Changing a nanobody step by step against PilH

A tryptophan in a surface loop stands out among the residues of one site on PilH, a response regulator of the twitching motility two-component system, here from an unclassified Massilia. The binder designed against this target was a nanobody of 115 residues. All structures and changes in binding described here were predicted, and none was measured.

Target sequence: MASQKILVVDDSASQRMLVAALLTQEGHQVIMACDGEEAVRLSKSELPDLIIMDIVMPGLNGFQATRAITSDEATWHIPVILLTSKDMDSDRVWALRQGATAFMNKPLNHSALLELVNTLA

Starting nanobody: QVQLVESGGGLVQAGGSLRLSCAASGFDIELGLAAWYRQAPGKEREWVAAISVFNGVIKYADSVKGRFTISRDNAKNTVYLQMNSLKPEDTAVYYCYVFYSGAYWGQGTQVTVSA

Computed backbone of the complex, before any changes:
Amino acid sequence: MASQKILVVDDSASQRMLVAALLTQEGHQVIMACDGEEAVRLSKSELPDLIIMDIVMPGLNGFQATRAITSDEATWHIPVILLTSKDMDSDRVWALRQGATAFMNKPLNHSALLELVNTLA
Amino acid sequence: QVQLVESGGGLVQAGGSLRLSCAASGFDIELGLAAWYRQAPGKEREWVAAISVFNGVIKYADSVKGRFTISRDNAKNTVYLQMNSLKPEDTAVYYCYVFYSGAYWGQGTQVTVSA
Repeated sequence: MASQKILVVDDSASQRMLVAALLTQEGHQVIMACDGEEAVRLSKSELPDLIIMDIVMPGLNGFQATRAITSDEATWHIPVILLTSKDMDSDRVWALRQGATAFMNKPLNHSALLELVNTLA
Repeated sequence: QVQLVESGGGLVQAGGSLRLSCAASGFDIELGLAAWYRQAPGKEREWVAAISVFNGVIKYADSVKGRFTISRDNAKNTVYLQMNSLKPEDTAVYYCYVFYSGAYWGQGTQVTVSA
């Protein structure tokens, strides 16, 4: 399994650290952001291999941040996994139309997340 | 309920071709991230190819680049793996993987490449 540089974005410190711990345990380098604006900025400055992003955040939310990343010529190629506690199909289609690579419901299935990360490497 | 059914495996001579199919039910394949994995005897399951949602990114493992092609037919709700220039080291059980809200795996199809 190849080590990747992964940007984890969540305004909840506990959720952010949970995802980061899972990925670090698998040998990945993890960068963290606490909001959508920081996510967009770090995507450009750090050029991660993959972004895992919560949708519901104050200010620039996960949908808006994904659109910003996927519309920028410097970062459009970076796969984005969006996380949500909602389970509506309309949110899934909308997330994917913003350019997200995948859409995942909380609570996270840890093995499913790790398999998805491996598939996107 | 999401279901994945693989088909198209078999025995083929080195240099030959096979086309694997993964028919999905319970969701639109266009909305899923799809991949093929394989597992040779005595080895761990390894990633082979992936195709993301909405005609997005397509990626291949180095060992199969230029020989294998992953594709999707949304009308048939099916993902394909076209395998050309097959080698004995391609012998394995091939598994369809789809991520659609969660991870789903098919039961696998055997591919055997004789020298």

Residues are numbered sequentially along each chain, without an antibody numbering scheme. Every change was made in the binder, and each variant was built on and compared with the baseline, the best design up to that point.

The first variant combined V53T in CDR2 with Y97D and F99M in CDR3. The starting design had no reliable placement on the target, so the old residues had no known partners. Predicted binding trailed that of the baseline. The variant could not be placed either, leaving the loss unexplained.

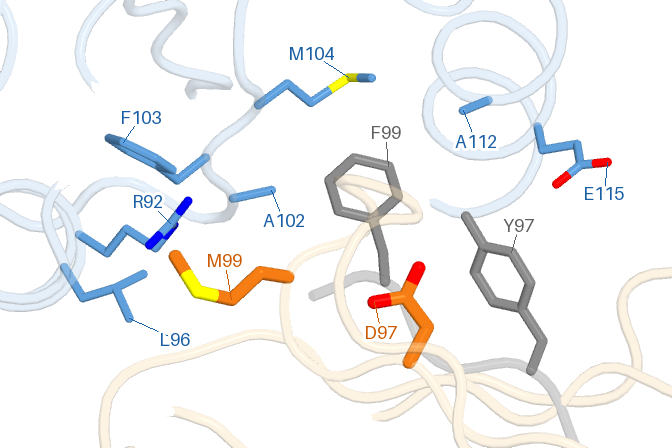
F99M and Y97D with target residues including R92, M104 and E115; in close-ups, old side chains are gray, new ones orange and target residues blue. These views use one predicted model apiece and draw its polar contacts as dashes; the discussion ignores those that don't recur across predictions.

K59V replaced a CDR2 lysine, likewise without known partners, with a short hydrophobic residue. The binder was then predicted to bind more weakly. Its position remained uncertain, so contacts offered no reason.

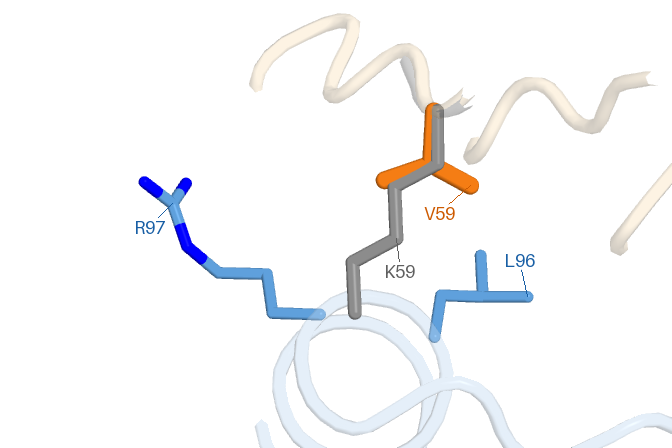
K59V with target L96 and R97, the old binder laid onto the new pose.

G102N gave a side chain to a CDR3 glycine in the still unplaced binder. The calculation showed a gain in affinity, and this became the baseline. A credible complex emerged, with binder N102 just grazing target N109 and A112. Such light contact hardly explained the gain; removing a flexible glycine may have helped the loop hold its shape.

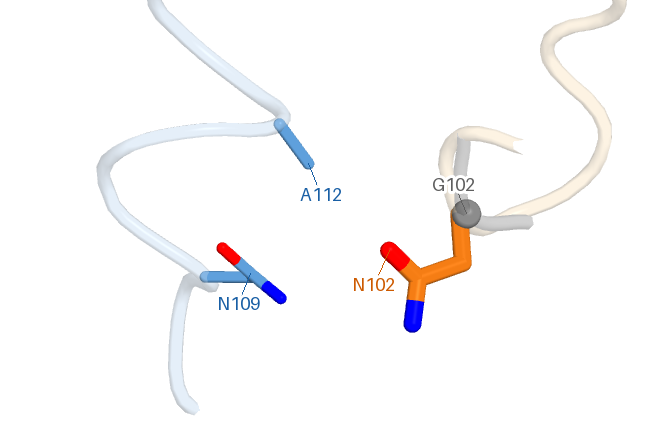
G102N with target N109 and A112.

L33I and A35V in CDR1 were tried with Y100F in CDR3. Binder L33 lay against target T119 and L120, binder A35 brushed target T119, and binder Y100 rested on target R92 and hydrogen-bonded to it. Computationally, this variant compared very unfavorably with the baseline. The complex was no longer well defined. Either the missing hydroxyl or the added branching near the target's helix could have been responsible.

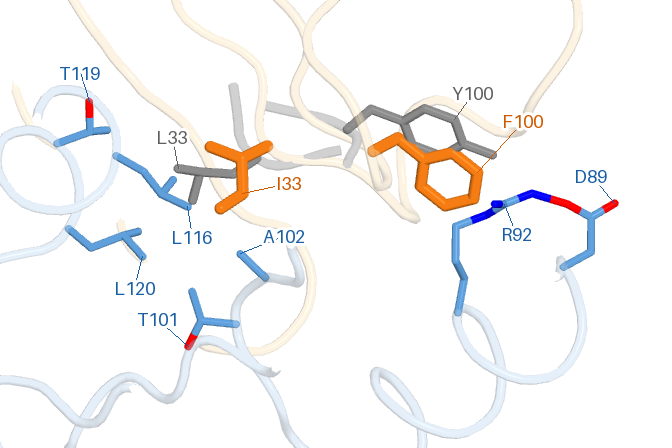
L33I and Y100F with target residues including R92, T119 and L120.

F54W and Y97R altered two aromatic residues. Binder F54, in CDR2, leaned on target L96 and R97, while binder Y97 covered target T119 and hydrogen-bonded to the backbone of target L116. The pair likely made a much poorer binder. No dependable pose remained, and the effect of the larger ring could not be separated from that of the new charge.

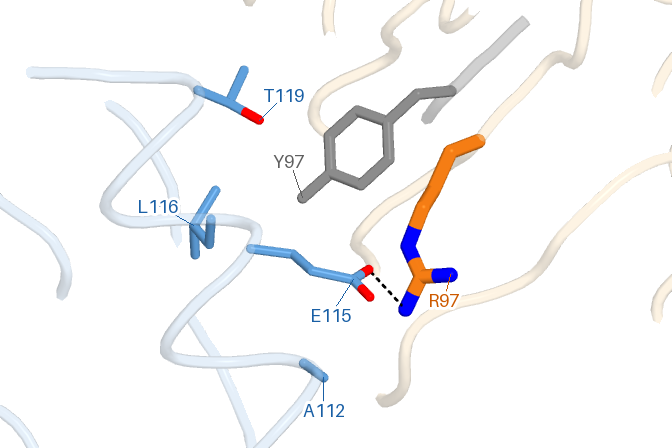
Y97R with target A112, E115, L116 and T119.

A103S added a hydroxyl to a CDR3 alanine that sat against target A112. Predicted binding far surpassed that of the baseline, and the change was kept. The serine preserved that contact while hydrogen-bonding to the backbone of target A112 and to target E115. It was probably small enough to fit the same space while satisfying polar groups that a methyl could not.

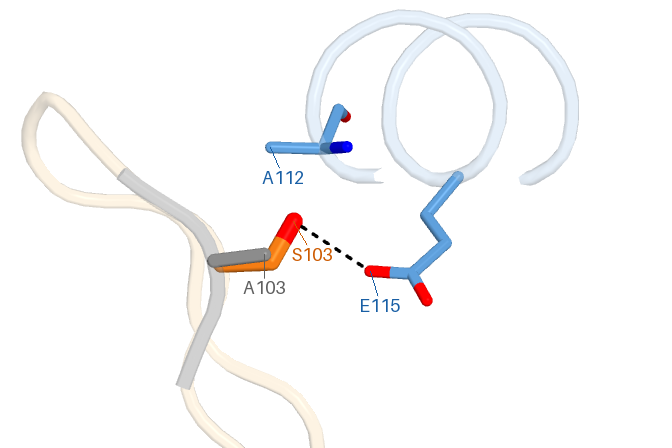
A103S with target A112 and E115.

S52V was then paired with F99M. Binder S52, in CDR2, only skimmed target T101, and binder F99 nestled against target A102, M104 and L116. With both changes the binder was expected to bind more strongly, and both were carried forward.

The valine settled onto target T101, while the methionine kept target M104 and L116 and traded target A102 for A112. Binder L31 also reached target R92, and binder Y100 and S101 gained hydrogen bonds to target D89 and D87, respectively, although binder V53 left target L96. Better hydrophobic fit may have reseated the loops, but neither change could be credited alone. F99M had also been in the first, unfavorable variant, so its companions and background mattered.

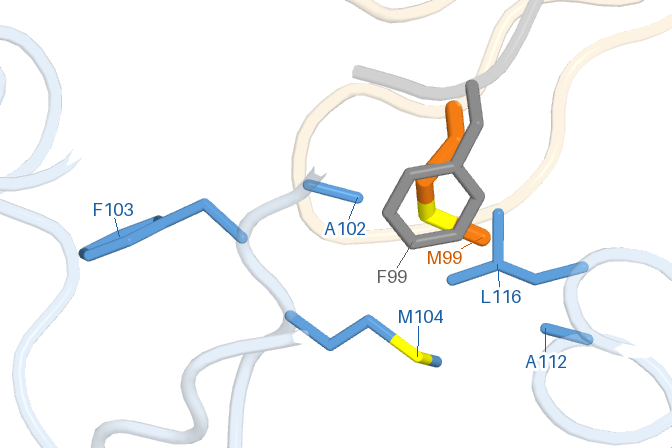
F99M with target A102, F103, M104, A112 and L116.

L33H and M99I came next. Binder L33 now lightly met target T101, L116, T119 and L120, and binder M99 lay on target M104, A112 and L116. The prediction was a large loss in affinity. The binder lost its defined position, perhaps because a polar ring or a stiffer, branched side chain fitted this largely hydrophobic surface badly.

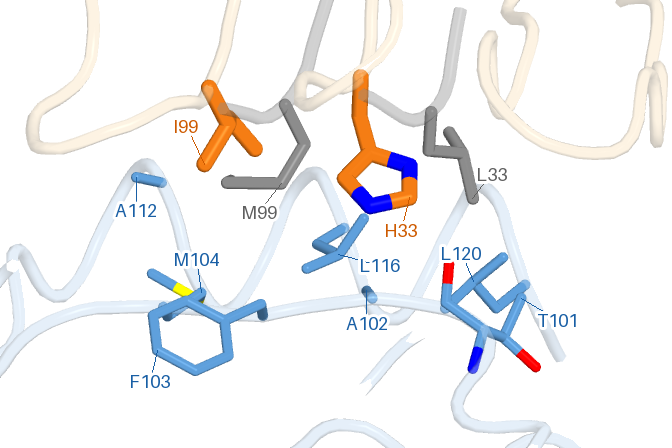
M99I and L33H with target residues including M104, L116 and L120.

S101A and N102H changed neighbors in CDR3. Binder S101 hydrogen-bonded to target D87 and R92, paired its backbone with target F103 and N105, and rested on the latter; binder N102 grazed target N109 and A112. In the model, this binder bound much less favorably than the baseline. It had no trustworthy pose. Alanine cannot make the serine's side-chain hydrogen bonds, a plausible cause, though the histidine may have contributed.

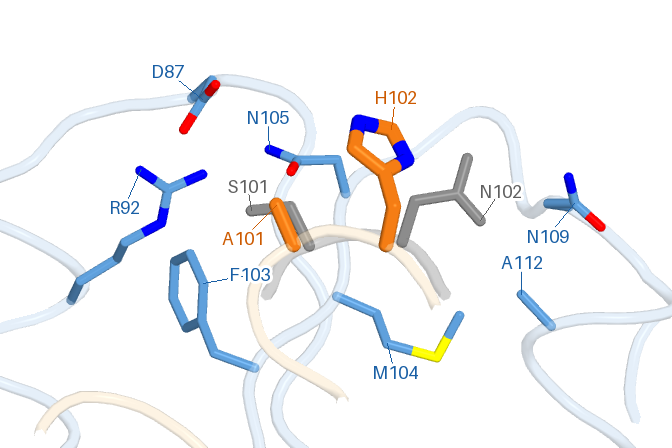
S101A and N102H with target residues including D87, R92, N105 and N109.

L33I, F54V and Y97L kept all three positions hydrophobic. Binder L33 retained its light contacts, binder F54 lay on target L96 and R97, and binder Y97 spanned target E115 and T119 while bonding to the backbone of target L116. The result was likely a far poorer binder than the baseline. No clear complex formed in the model, suggesting that shape mattered as well as hydrophobicity at one or more of these positions.

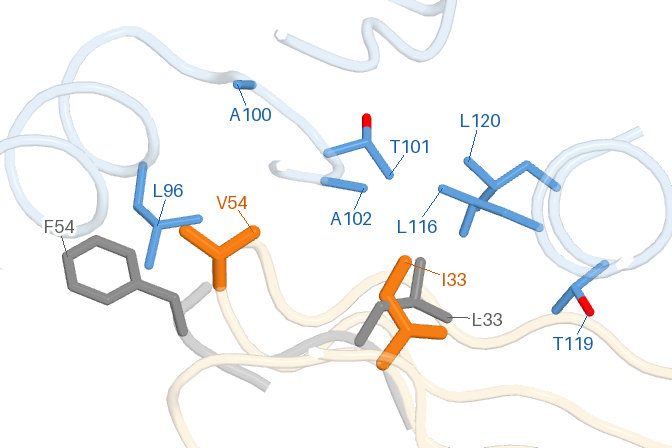
L33I and F54V with target residues including L96, T119 and L120.

N55S and V57R in CDR2 accompanied S101N. Binder N55 and V57 had no consistent partners, whereas binder S101 engaged target D87, R92, F103 and N105. Computed binding exceeded that of the baseline, and all three changes were adopted.

Binder S55 stayed free, but binder R57 reached target H77, lying against it and hydrogen-bonding to its backbone. Binder N101 kept the links to target D87 and N105 and gave up those to target R92 and F103. Elsewhere, binder L33 met target A102, framework residue Y37 bonded to the backbone of target T119, and the backbone of binder Y100 bonded to target R92, while binder L31 left target V93. The long arginine may have helped by extending the interface, but its share was not isolated.

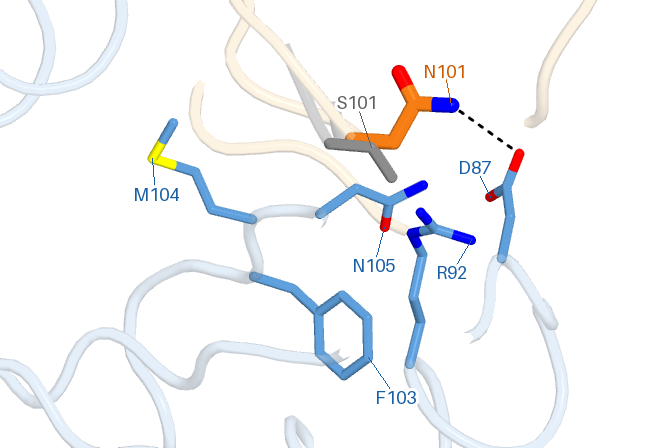
S101N with target D87, R92, F103, M104 and N105.

Y100L removed a ring that lay across target D89 and R92, from a residue that hydrogen-bonded to the former and, through its backbone, to the latter. Afterward the binder was predicted to bind more weakly. The leucine made only glancing contact with target R92 and F103. Binder L31 also lost target D89, and binder S103 its bond to the backbone of target A112. These charged partners probably favored a broad ring with a polar tip.

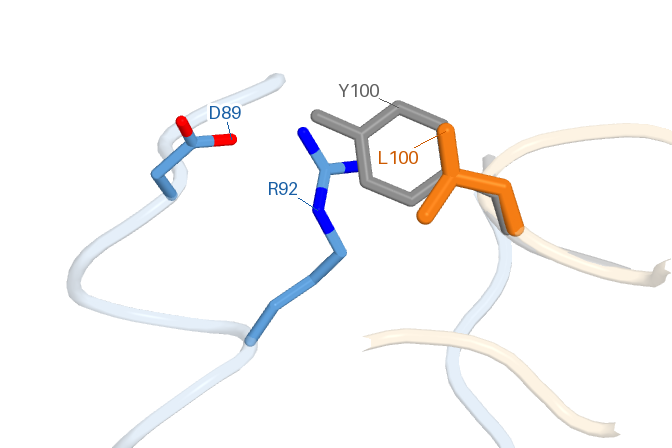
Y100L with target D89 and R92.

F54L took away the ring resting on target L96 and R97. The model gave a large loss in affinity. Leucine retained target L96 but not R97, and binder L33 slipped off target A102, although binder L31 regained target V93. A flat ring can lie along an arginine side chain, and leucine apparently lacked the area to cover both neighbors.

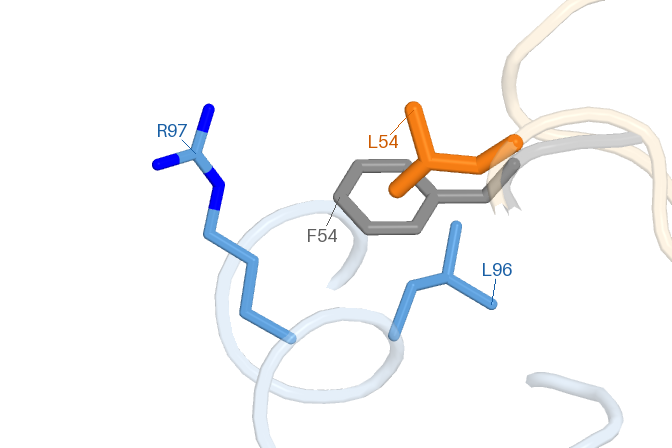
F54L with target L96 and R97.

Y100W and N101Y enlarged adjacent CDR3 residues, the tyrosine on target D89 and R92 and the asparagine bonded to target D87 and N105. Computationally, the variant fared far worse than the baseline. It could not be placed with any certainty; one or both larger rings may have crowded this polar patch.

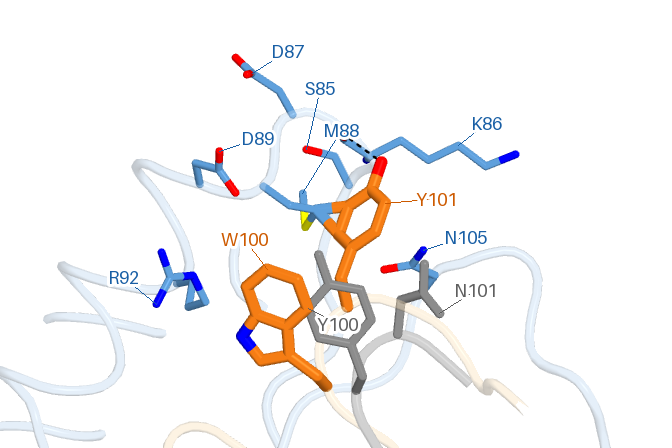
N101Y and Y100W with target residues including D87, D89, R92 and N105.

M99Y put a ring where the methionine touched target M104, A112 and L116. This was likely a poorer binder than the baseline. The tyrosine kept target M104 and L116 but missed A112. Binder N101 lost its hydrogen bonds to target D87 and N105, and binder L33 lost target A102, suggesting that the rigid ring disturbed how the loops sat.

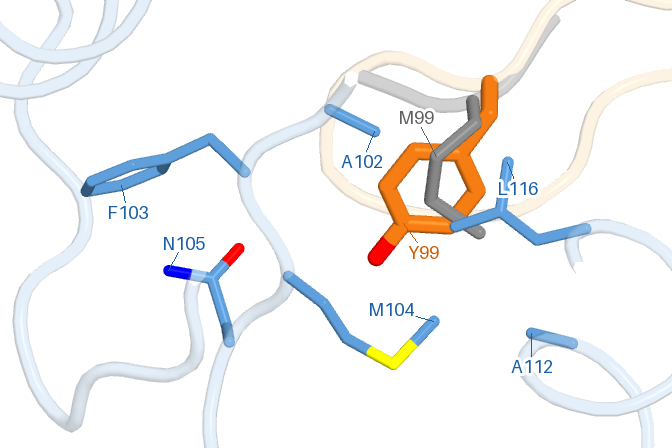
M99Y with target residues including M104, A112 and L116.

A35L, K59S and N101K were made together. Binder A35 brushed target T119, binder K59 hydrogen-bonded to the backbone of target A121, and binder N101 held target D87 and N105. Predicted binding fell far short of the baseline. With no reliable pose, crowding by the leucine, the serine's short reach and the new lysine's length or charge all remained possible causes.

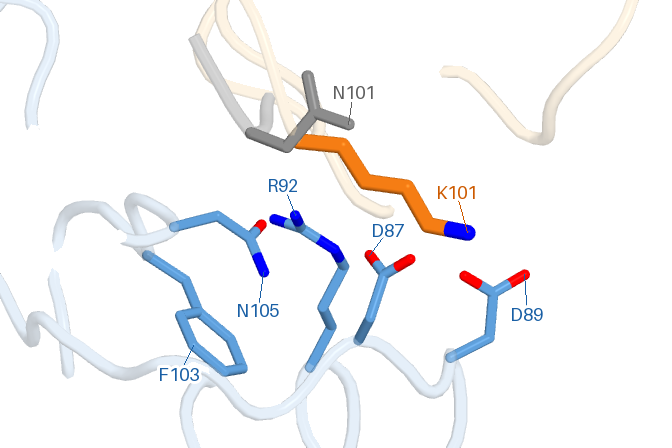
N101K with target D87, D89, R92, F103 and N105.

V52T, M99H and Y100D made three contact residues more polar. Binder V52 sat on target T101, binder M99 on target M104, A112 and L116, and binder Y100 on target D89 and R92. The changed binder was expected to bind much more weakly.

The threonine kept its partner, and the histidine bonded to the backbone of target F103 but lost target A112. The aspartate scarcely reached target R92 and F103. Binder R57, K59 and N101 gained hydrogen bonds to the target's backbone, while binder L31, L33 and Y37 each lost contact with a partner. Lost packing and an acid near target D89 may have outweighed the new bonds.

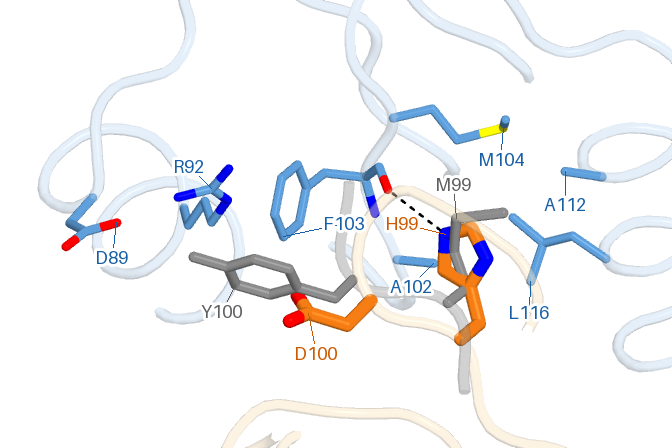
M99H and Y100D with target residues including D89, R92, M104 and A112.

N102D placed a negative charge on the residue grazing target N109 and A112. The calculation showed essentially no change in affinity, and the asparagine stayed. Aspartate made the same faint contacts, consistent with a position that depended little on the side chain's charge.

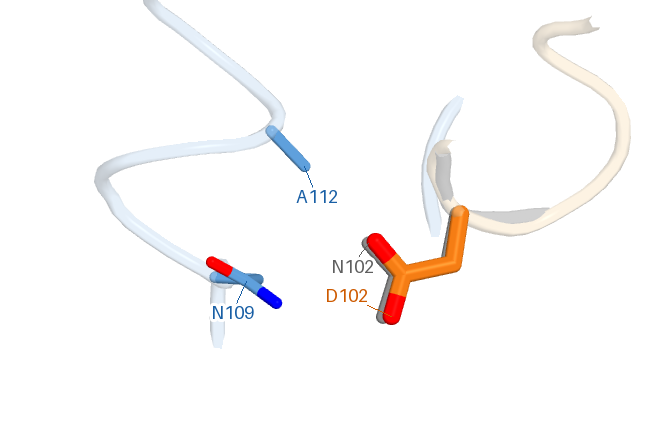
N102D with target N109 and A112.

S103D made an acid of the serine that touched target A112 and hydrogen-bonded to its backbone and to target E115. In the model, it bound far less favorably than the baseline. The aspartate still touched target A112 but made neither bond. Binder W105 lost its bond to target E115 and binder N101 its packing against target N105, though binder K59 gained a bond to the backbone of target L120. Aspartate could not donate hydrogen bonds as the hydroxyl had, and it probably repelled the glutamate.

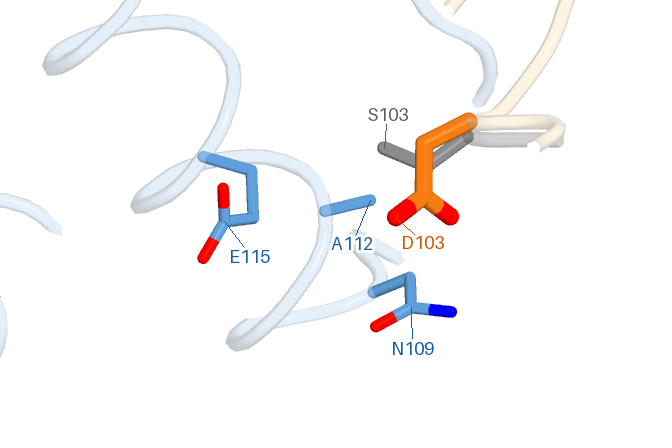
S103D with target N109, A112 and E115.

The best design overall carried S52V, N55S, V57R, F99M, S101N, G102N and A103S. It was predicted to bind far better than the start, with a confidently modelled interface.

Final nanobody: QVQLVESGGGLVQAGGSLRLSCAASGFDIELGLAAWYRQAPGKEREWVAAIVVFSGRIKYADSVKGRFTISRDNAKNTVYLQMNSLKPEDTAVYYCYVMYNNSYWGQGTQVTVSA

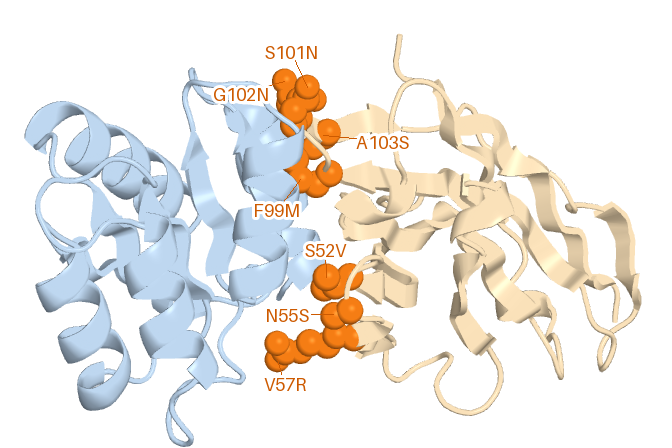
The whole final complex, with the target pale blue, the binder pale orange and side chains that differ from the start as orange spheres.

The predictions favored a CDR3 that matched each patch it crossed. Binder position 99 suited a flexible methionine against target M104, A112 and L116, and position 100 a tyrosine across target D89 and R92. Position 101 suited a compact polar residue bonding to target D87 and N105, and position 103 a small hydrogen-bond donor beside target A112 and E115. At position 102, asparagine beat glycine, and aspartate did about as well.

Around this loop, the predictions favored phenylalanine at binder position 54 against target L96 and R97. The best design also placed binder V52 on target T101, binder R57 on target H77, and binder L33 and Y97 around target T119, though these were never varied alone. The clearest things to avoid were leucine at binder position 54 or 100, tyrosine at position 99, and an acid at position 103 facing target E115.